The binder covered a surface of the bacterial UPF0102 protein SMC1_02305 made up of the end of a helix, the loop that follows it and the start of a strand.

Target sequence: MRSCRLGGQHNRALGNAGEELAVRWLTDHGFRVVARNLRTSYGELDVVAEKNGHVHVVEVKTRSGIGYGSPLEAIDHRKQEHLRRSTMAALAAGVPGLTRPTRGIHIDAMSILMSDGAAPCIEFLEDVLA

Starting nanobody (VHH): QVQLAETGGGLVQPGGARTLSCAASESLFNILVMGWYRQAPGKPRELVAEIYLAGRTNYGDSLKGRFTISRDNAANTVNLQMNNLAPEDTALYYCNAWTMRGNRALEYWGQGTQVTVSS

Residues are numbered sequentially along each chain, not by an antibody scheme. All structures and binding outcomes were computed, and none was measured. Each variant made one change to the binder and was compared with the reference, the best design up to that point.

V33→I altered a CDR1 valine that lay against target R100. In the computational screen, it was predicted to strengthen binding. The isoleucine kept that contact, and binder N96 and W98 now reached the arginine too. The extra methyl group probably made a snugger seat for it. This variant became the reference.

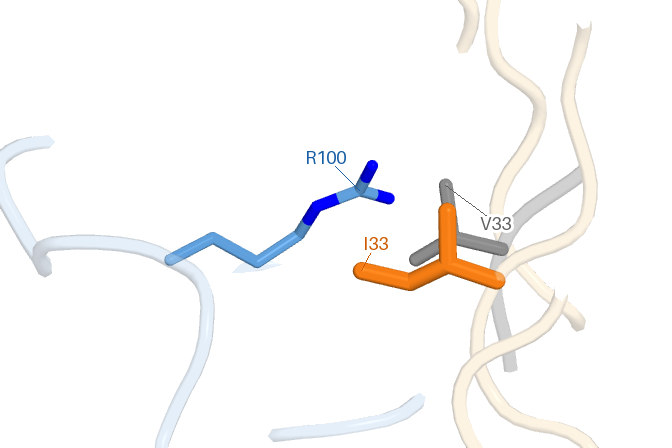
V33→I beside target R100, with the old side chain gray, the new one orange and the target blue. Here and below, any dashes link polar atoms that lie close in one sampled model; the text follows the consensus of the predictions, so the two can differ.

R56→A shortened a CDR2 arginine that hydrogen-bonded to the backbone of target G94. The result was a decline in predicted binding. Alanine only grazed target A93, so it was probably too short to cover the loop. The arginine stayed.

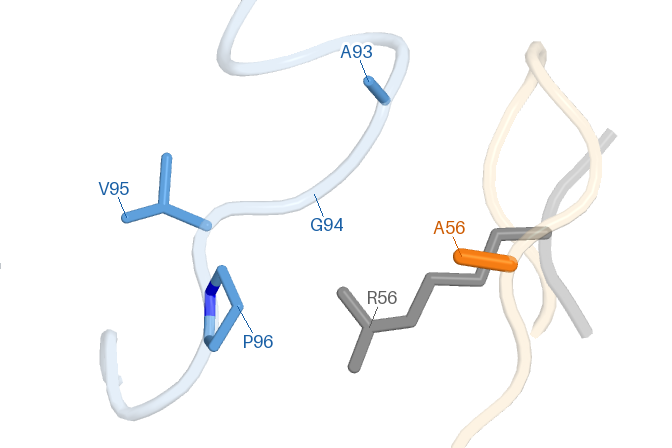
R56→A with target A93, G94, V95 and P96.

Y52→W enlarged the CDR2 ring resting on target A92, A93 and G94. Following this change, the modelled complex showed severely impaired binding. Tryptophan touched target L91 and G94 but left both alanines, suggesting that it could not settle where tyrosine had.

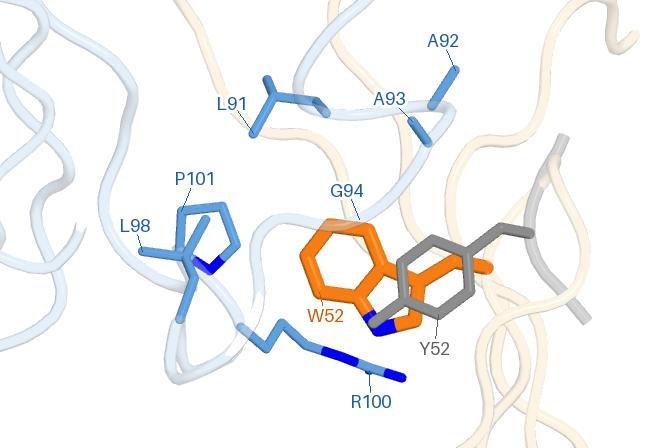
Y52→W with target L91 to G94, L98, R100 and P101.

A54→S added a hydroxyl to a CDR2 residue that touched target A93 and made a backbone hydrogen bond with target A92. When serine went in, predicted affinity fell sharply. No reliable binding arrangement emerged, leaving the cause uncertain, though a polar group may be costly so close to the helix end.

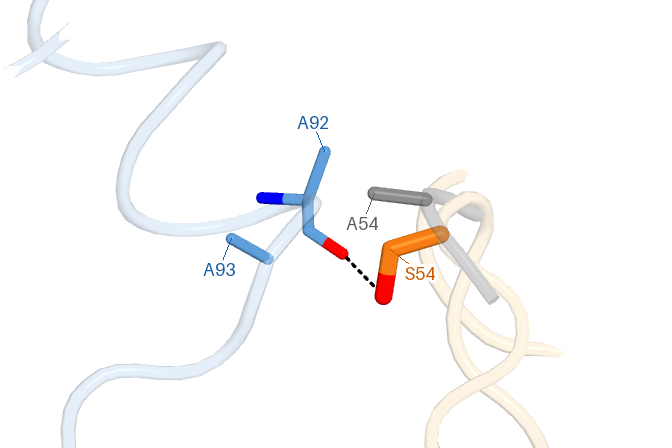
A54→S with target A92 and A93.

A105→I replaced a CDR3 alanine that touched target T102 and paired with the backbone of target R103. With isoleucine in place, the target was predicted to be engaged about as well as by the reference. The side chain spread along the target from P101 to I105, but the backbone bond was gone, and the two effects may have cancelled. Alanine was retained.

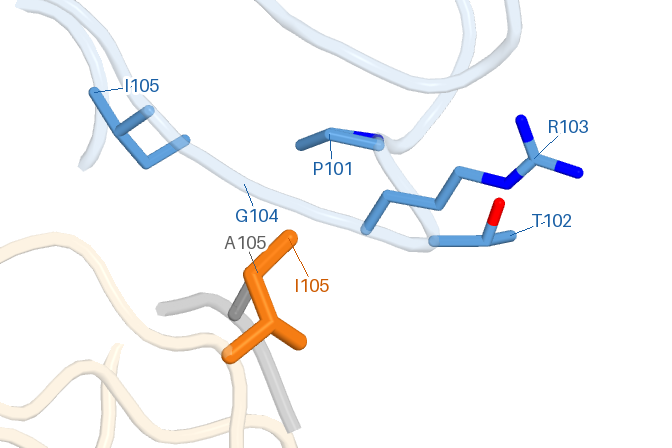
A105→I with target P101, T102, R103, G104 and I105.

E50→N removed the CDR2 carboxylate that formed a salt bridge with target R100. The screen predicted much weaker binding. The variant could not be placed on the target with confidence. Asparagine is shorter than glutamate and uncharged, and either difference could have broken the pairing.

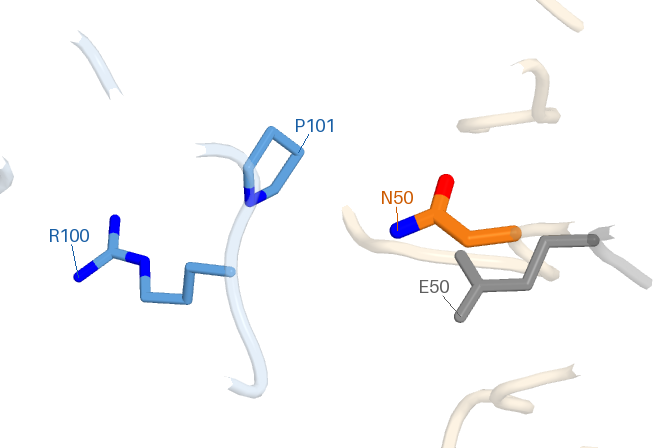
E50→N with target R100 and P101.

N96→D put a charge on a CDR3 residue that hydrogen-bonded to target R100. It brought no real shift in predicted binding and was not kept. The hydrogen bond became a salt bridge, and binder W98 gained contact with target I105. With binder E50 already paired to the arginine, another acid may only have repaid the cost of shedding its water.

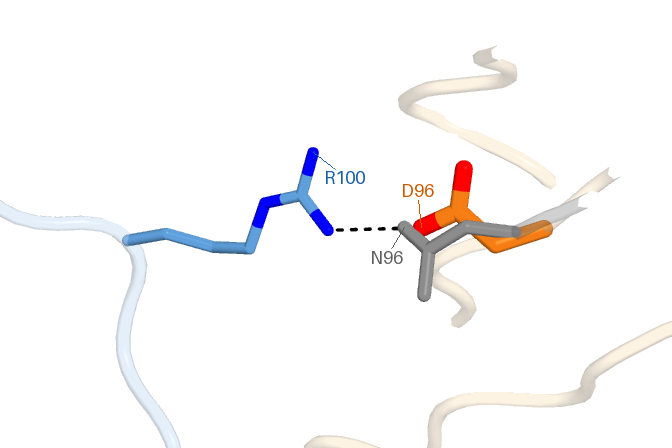
N96→D with target R100.

Y52→E exchanged the ring over target A92, A93 and G94 for an acid. After this change, computed binding was greatly impaired. There was no trustworthy model of the complex, but these small, uncharged target residues would offer a carboxylate little in return.

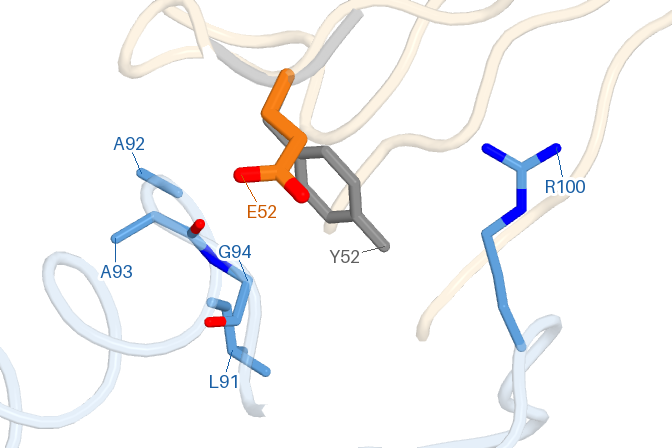
Y52→E, laid onto the earlier design's pose, with target L91 to G94 and R100.

E50→Q kept the length of the glutamate bridging to target R100 while removing its charge. With glutamine there, predicted affinity dropped steeply, and no dependable pose was found. Since both amides fared so poorly, the negative charge itself seemed to be what mattered.

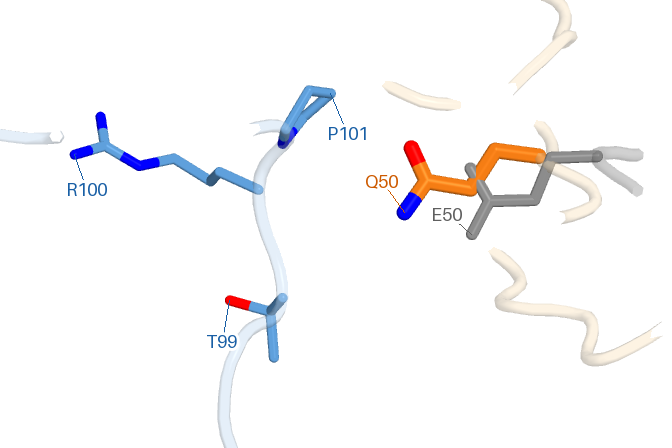
E50→Q with target T99, R100 and P101.

Y52→D placed a short acid where tyrosine covered target A92, A93 and G94. The target was predicted to be engaged far less well than by the reference, and the binder's placement was uncertain. Like glutamate, aspartate presumably gave up a broad contact face and added a charge that was hard to bury.

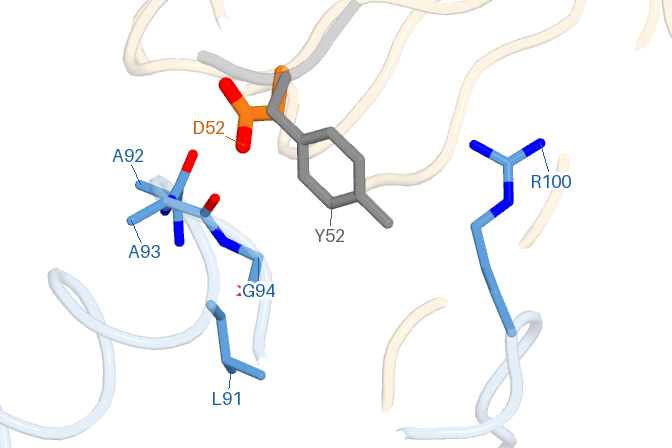
Y52→D, laid onto the earlier design's pose, with target L91 to G94 and R100.

I33→D swapped the isoleucine lying against target R100 for an acid. It was predicted to weaken binding greatly, and no convincing complex formed. An opposite charge near an arginine can look attractive, but this position probably served as nonpolar support, with binder E50 already supplying the charge.

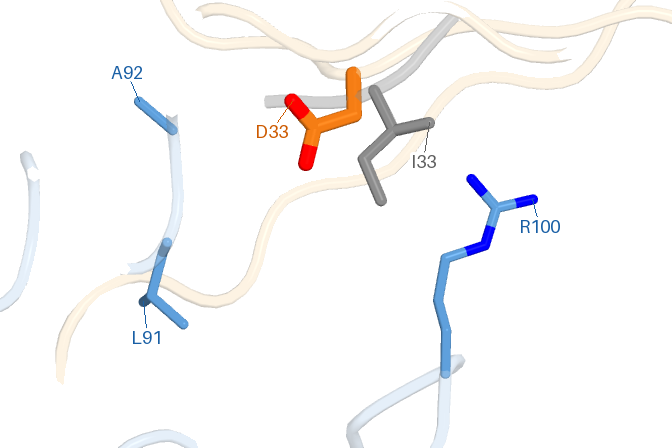
I33→D, laid onto the earlier design's pose, with target L91, A92 and R100.

Y52→L offered target A92, A93 and G94 an aliphatic side chain in place of the ring. What came back was a large decline in predicted binding, without a credible pose. Hydrophobicity alone was apparently not enough. Taken with the tryptophan and the acids, this pointed to a need for tyrosine's particular size and flat shape.

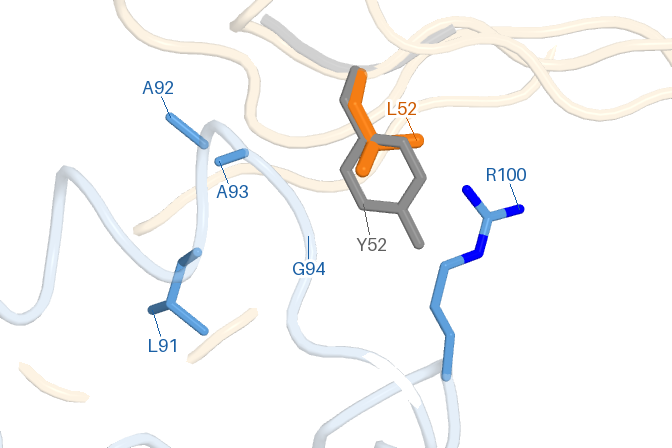
Y52→L, laid onto the earlier design's pose, with target L91 to G94 and R100.

M100→I changed the CDR3 methionine nestled against target M88 and I105. Following the change, the modelled complex showed greatly improved binding. Isoleucine touched the same residues, while the backbone of binder G102 and binder N103 gained hydrogen bonds to target R84. The stiffer, β-branched side chain may have steadied the loop in a shape that reached the helix. This variant became the reference, carrying V33→I as well.

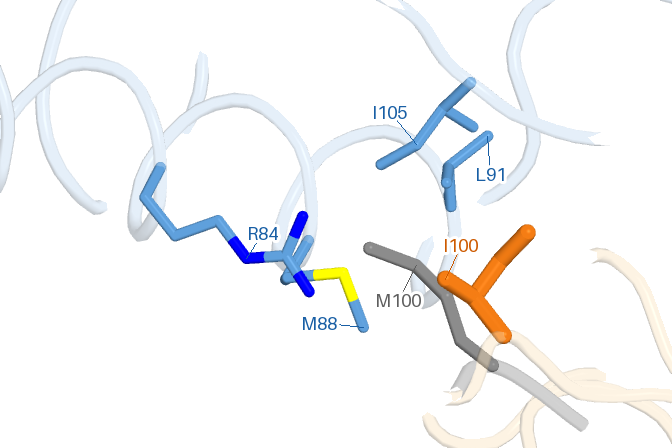
M100→I with target R84, M88, L91 and I105.

A105→L enlarged the CDR3 alanine that now touched target T102 and R103, with a backbone bond to the latter. When leucine was put in, predicted affinity fell a long way. It lay against target R100 and P101 instead. Binder W98 picked up target T102 but lost its hydrogen bond to the backbone of target P101, binder N96 lost target R100, and binder L32 lost target M88. Leucine seemed to displace the loop, whereas the differently branched isoleucine had been tolerated in the earlier reference.

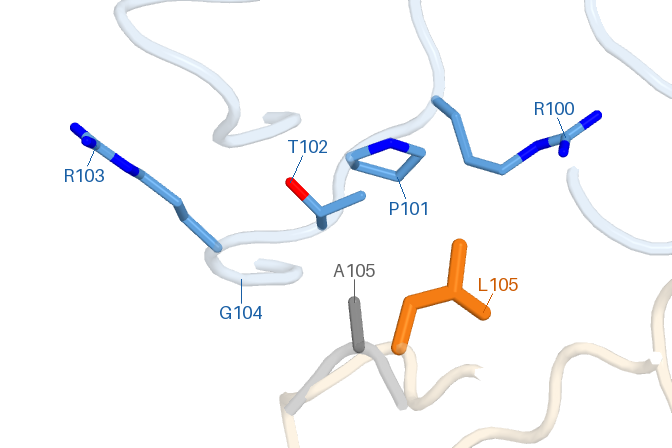
A105→L with target R100, P101, T102, R103 and G104.

I33→R brought a positive charge to the position supporting target R100. With arginine in place, predicted engagement was far poorer than for the reference. The new side chain only brushed target T99 and P101, and binder E50, N96 and W98 all lost hold of target R100. Repulsion and crowding probably drove that arginine from its seat.

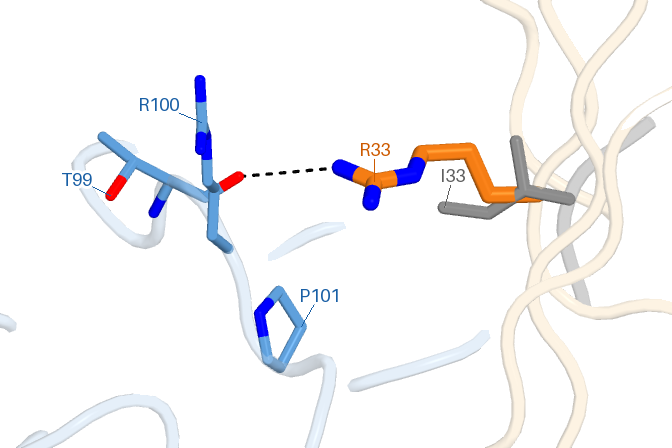
I33→R with target T99, R100 and P101.

A105→N set a polar amide in place of the alanine beside target T102 and R103. The screen predicted markedly weaker binding. Asparagine still touched target T102 and hydrogen-bonded to the backbone of target P101, and binder R56 settled against target G94. However, the backbone pairing with target R103 disappeared, as did the bonds from binder G102 and N103 to target R84. The new hydrogen bond may have pulled CDR3 out of position.

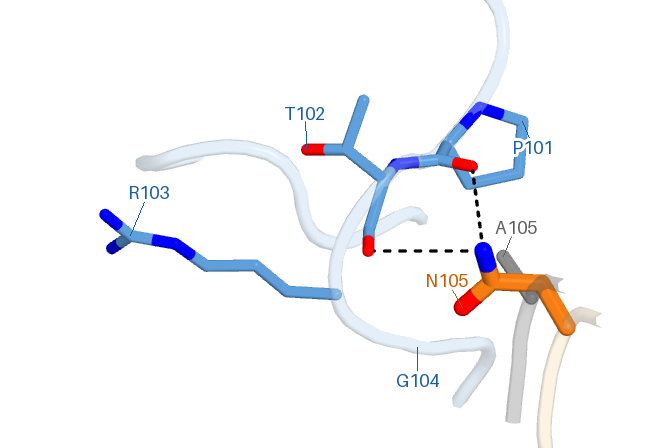
A105→N with target P101, T102, R103 and G104.

R56→M replaced the arginine bonded to the backbone of target G94 with a long, uncharged chain. It produced essentially no shift in predicted binding and was not adopted. Methionine rested on target G94, while binder G102 lost its bond to target R84. Set beside the alanine result, this suggested that reach mattered more here than charge.

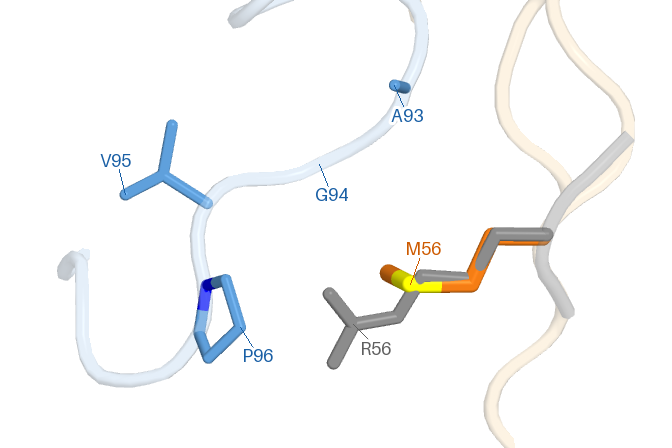
R56→M with target A93, G94, V95 and P96.

N103→W put a large ring on the CDR3 residue that hydrogen-bonded to target R84 and paired with the backbone of target I105. Afterwards, computed binding was about unchanged, so the reference stood. Tryptophan kept the backbone pairing and spread over target R84, T87, M88, I105 and I107. The hydrogen bonds to target R84 went, along with the contacts of binder L32 with target L91 and binder I100 with target M88. The gains and losses appeared to balance.

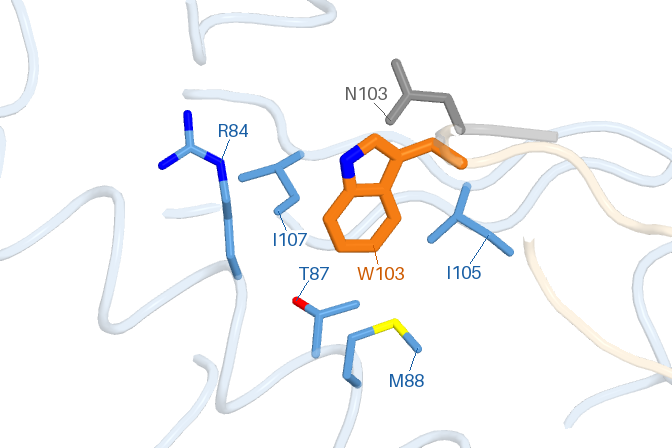
N103→W with target R84, T87, M88, I105 and I107.

The best design overall carried V33→I and M100→I. It was predicted to bind far better than the starting nanobody, and its interface was modelled with confidence.

Final sequence: QVQLAETGGGLVQPGGARTLSCAASESLFNILIMGWYRQAPGKPRELVAEIYLAGRTNYGDSLKGRFTISRDNAANTVNLQMNNLAPEDTALYYCNAWTIRGNRALEYWGQGTQVTVSS

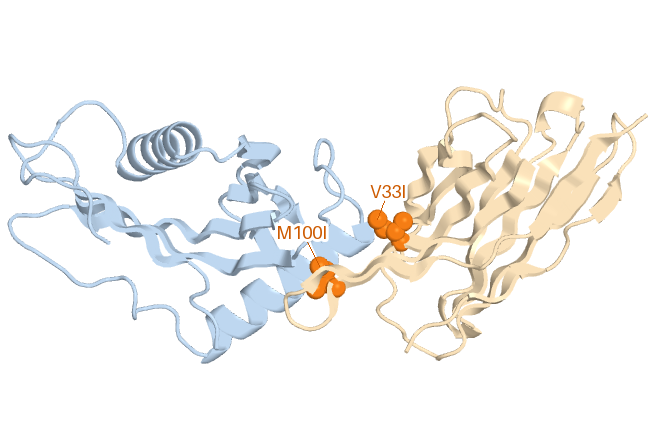
The final complex, with the target pale blue, the binder pale orange and the side chains changed by V33→I and M100→I as orange spheres.

The predictions favored a binder built around target R100. In the final model, that arginine formed salt bridges with binder E50 and E107, hydrogen-bonded to binder N96 and rested against binder I33 and W98. Binder position 50 needed its negative charge, while position 33 did best with a branched nonpolar side chain and took neither charge. An added acid at binder position 96 brought no gain.

At the end of the target helix, the predictions favored tyrosine at binder position 52 and alanine at 54, with the backbones of binder L53 and A54 bonded to target A92. Binder position 56 suited a long side chain, charged or not. In CDR3, isoleucine at position 100 was preferred against target M88 and I105, position 103 accepted asparagine or tryptophan, and alanine at 105 preserved the backbone pairing with target R103. The changes to avoid were a larger ring, an acid or leucine at binder position 52, serine at 54, alanine at 56, and leucine or asparagine at 105. Wider contact alone did not improve predicted binding when it came at the expense of existing hydrogen bonds.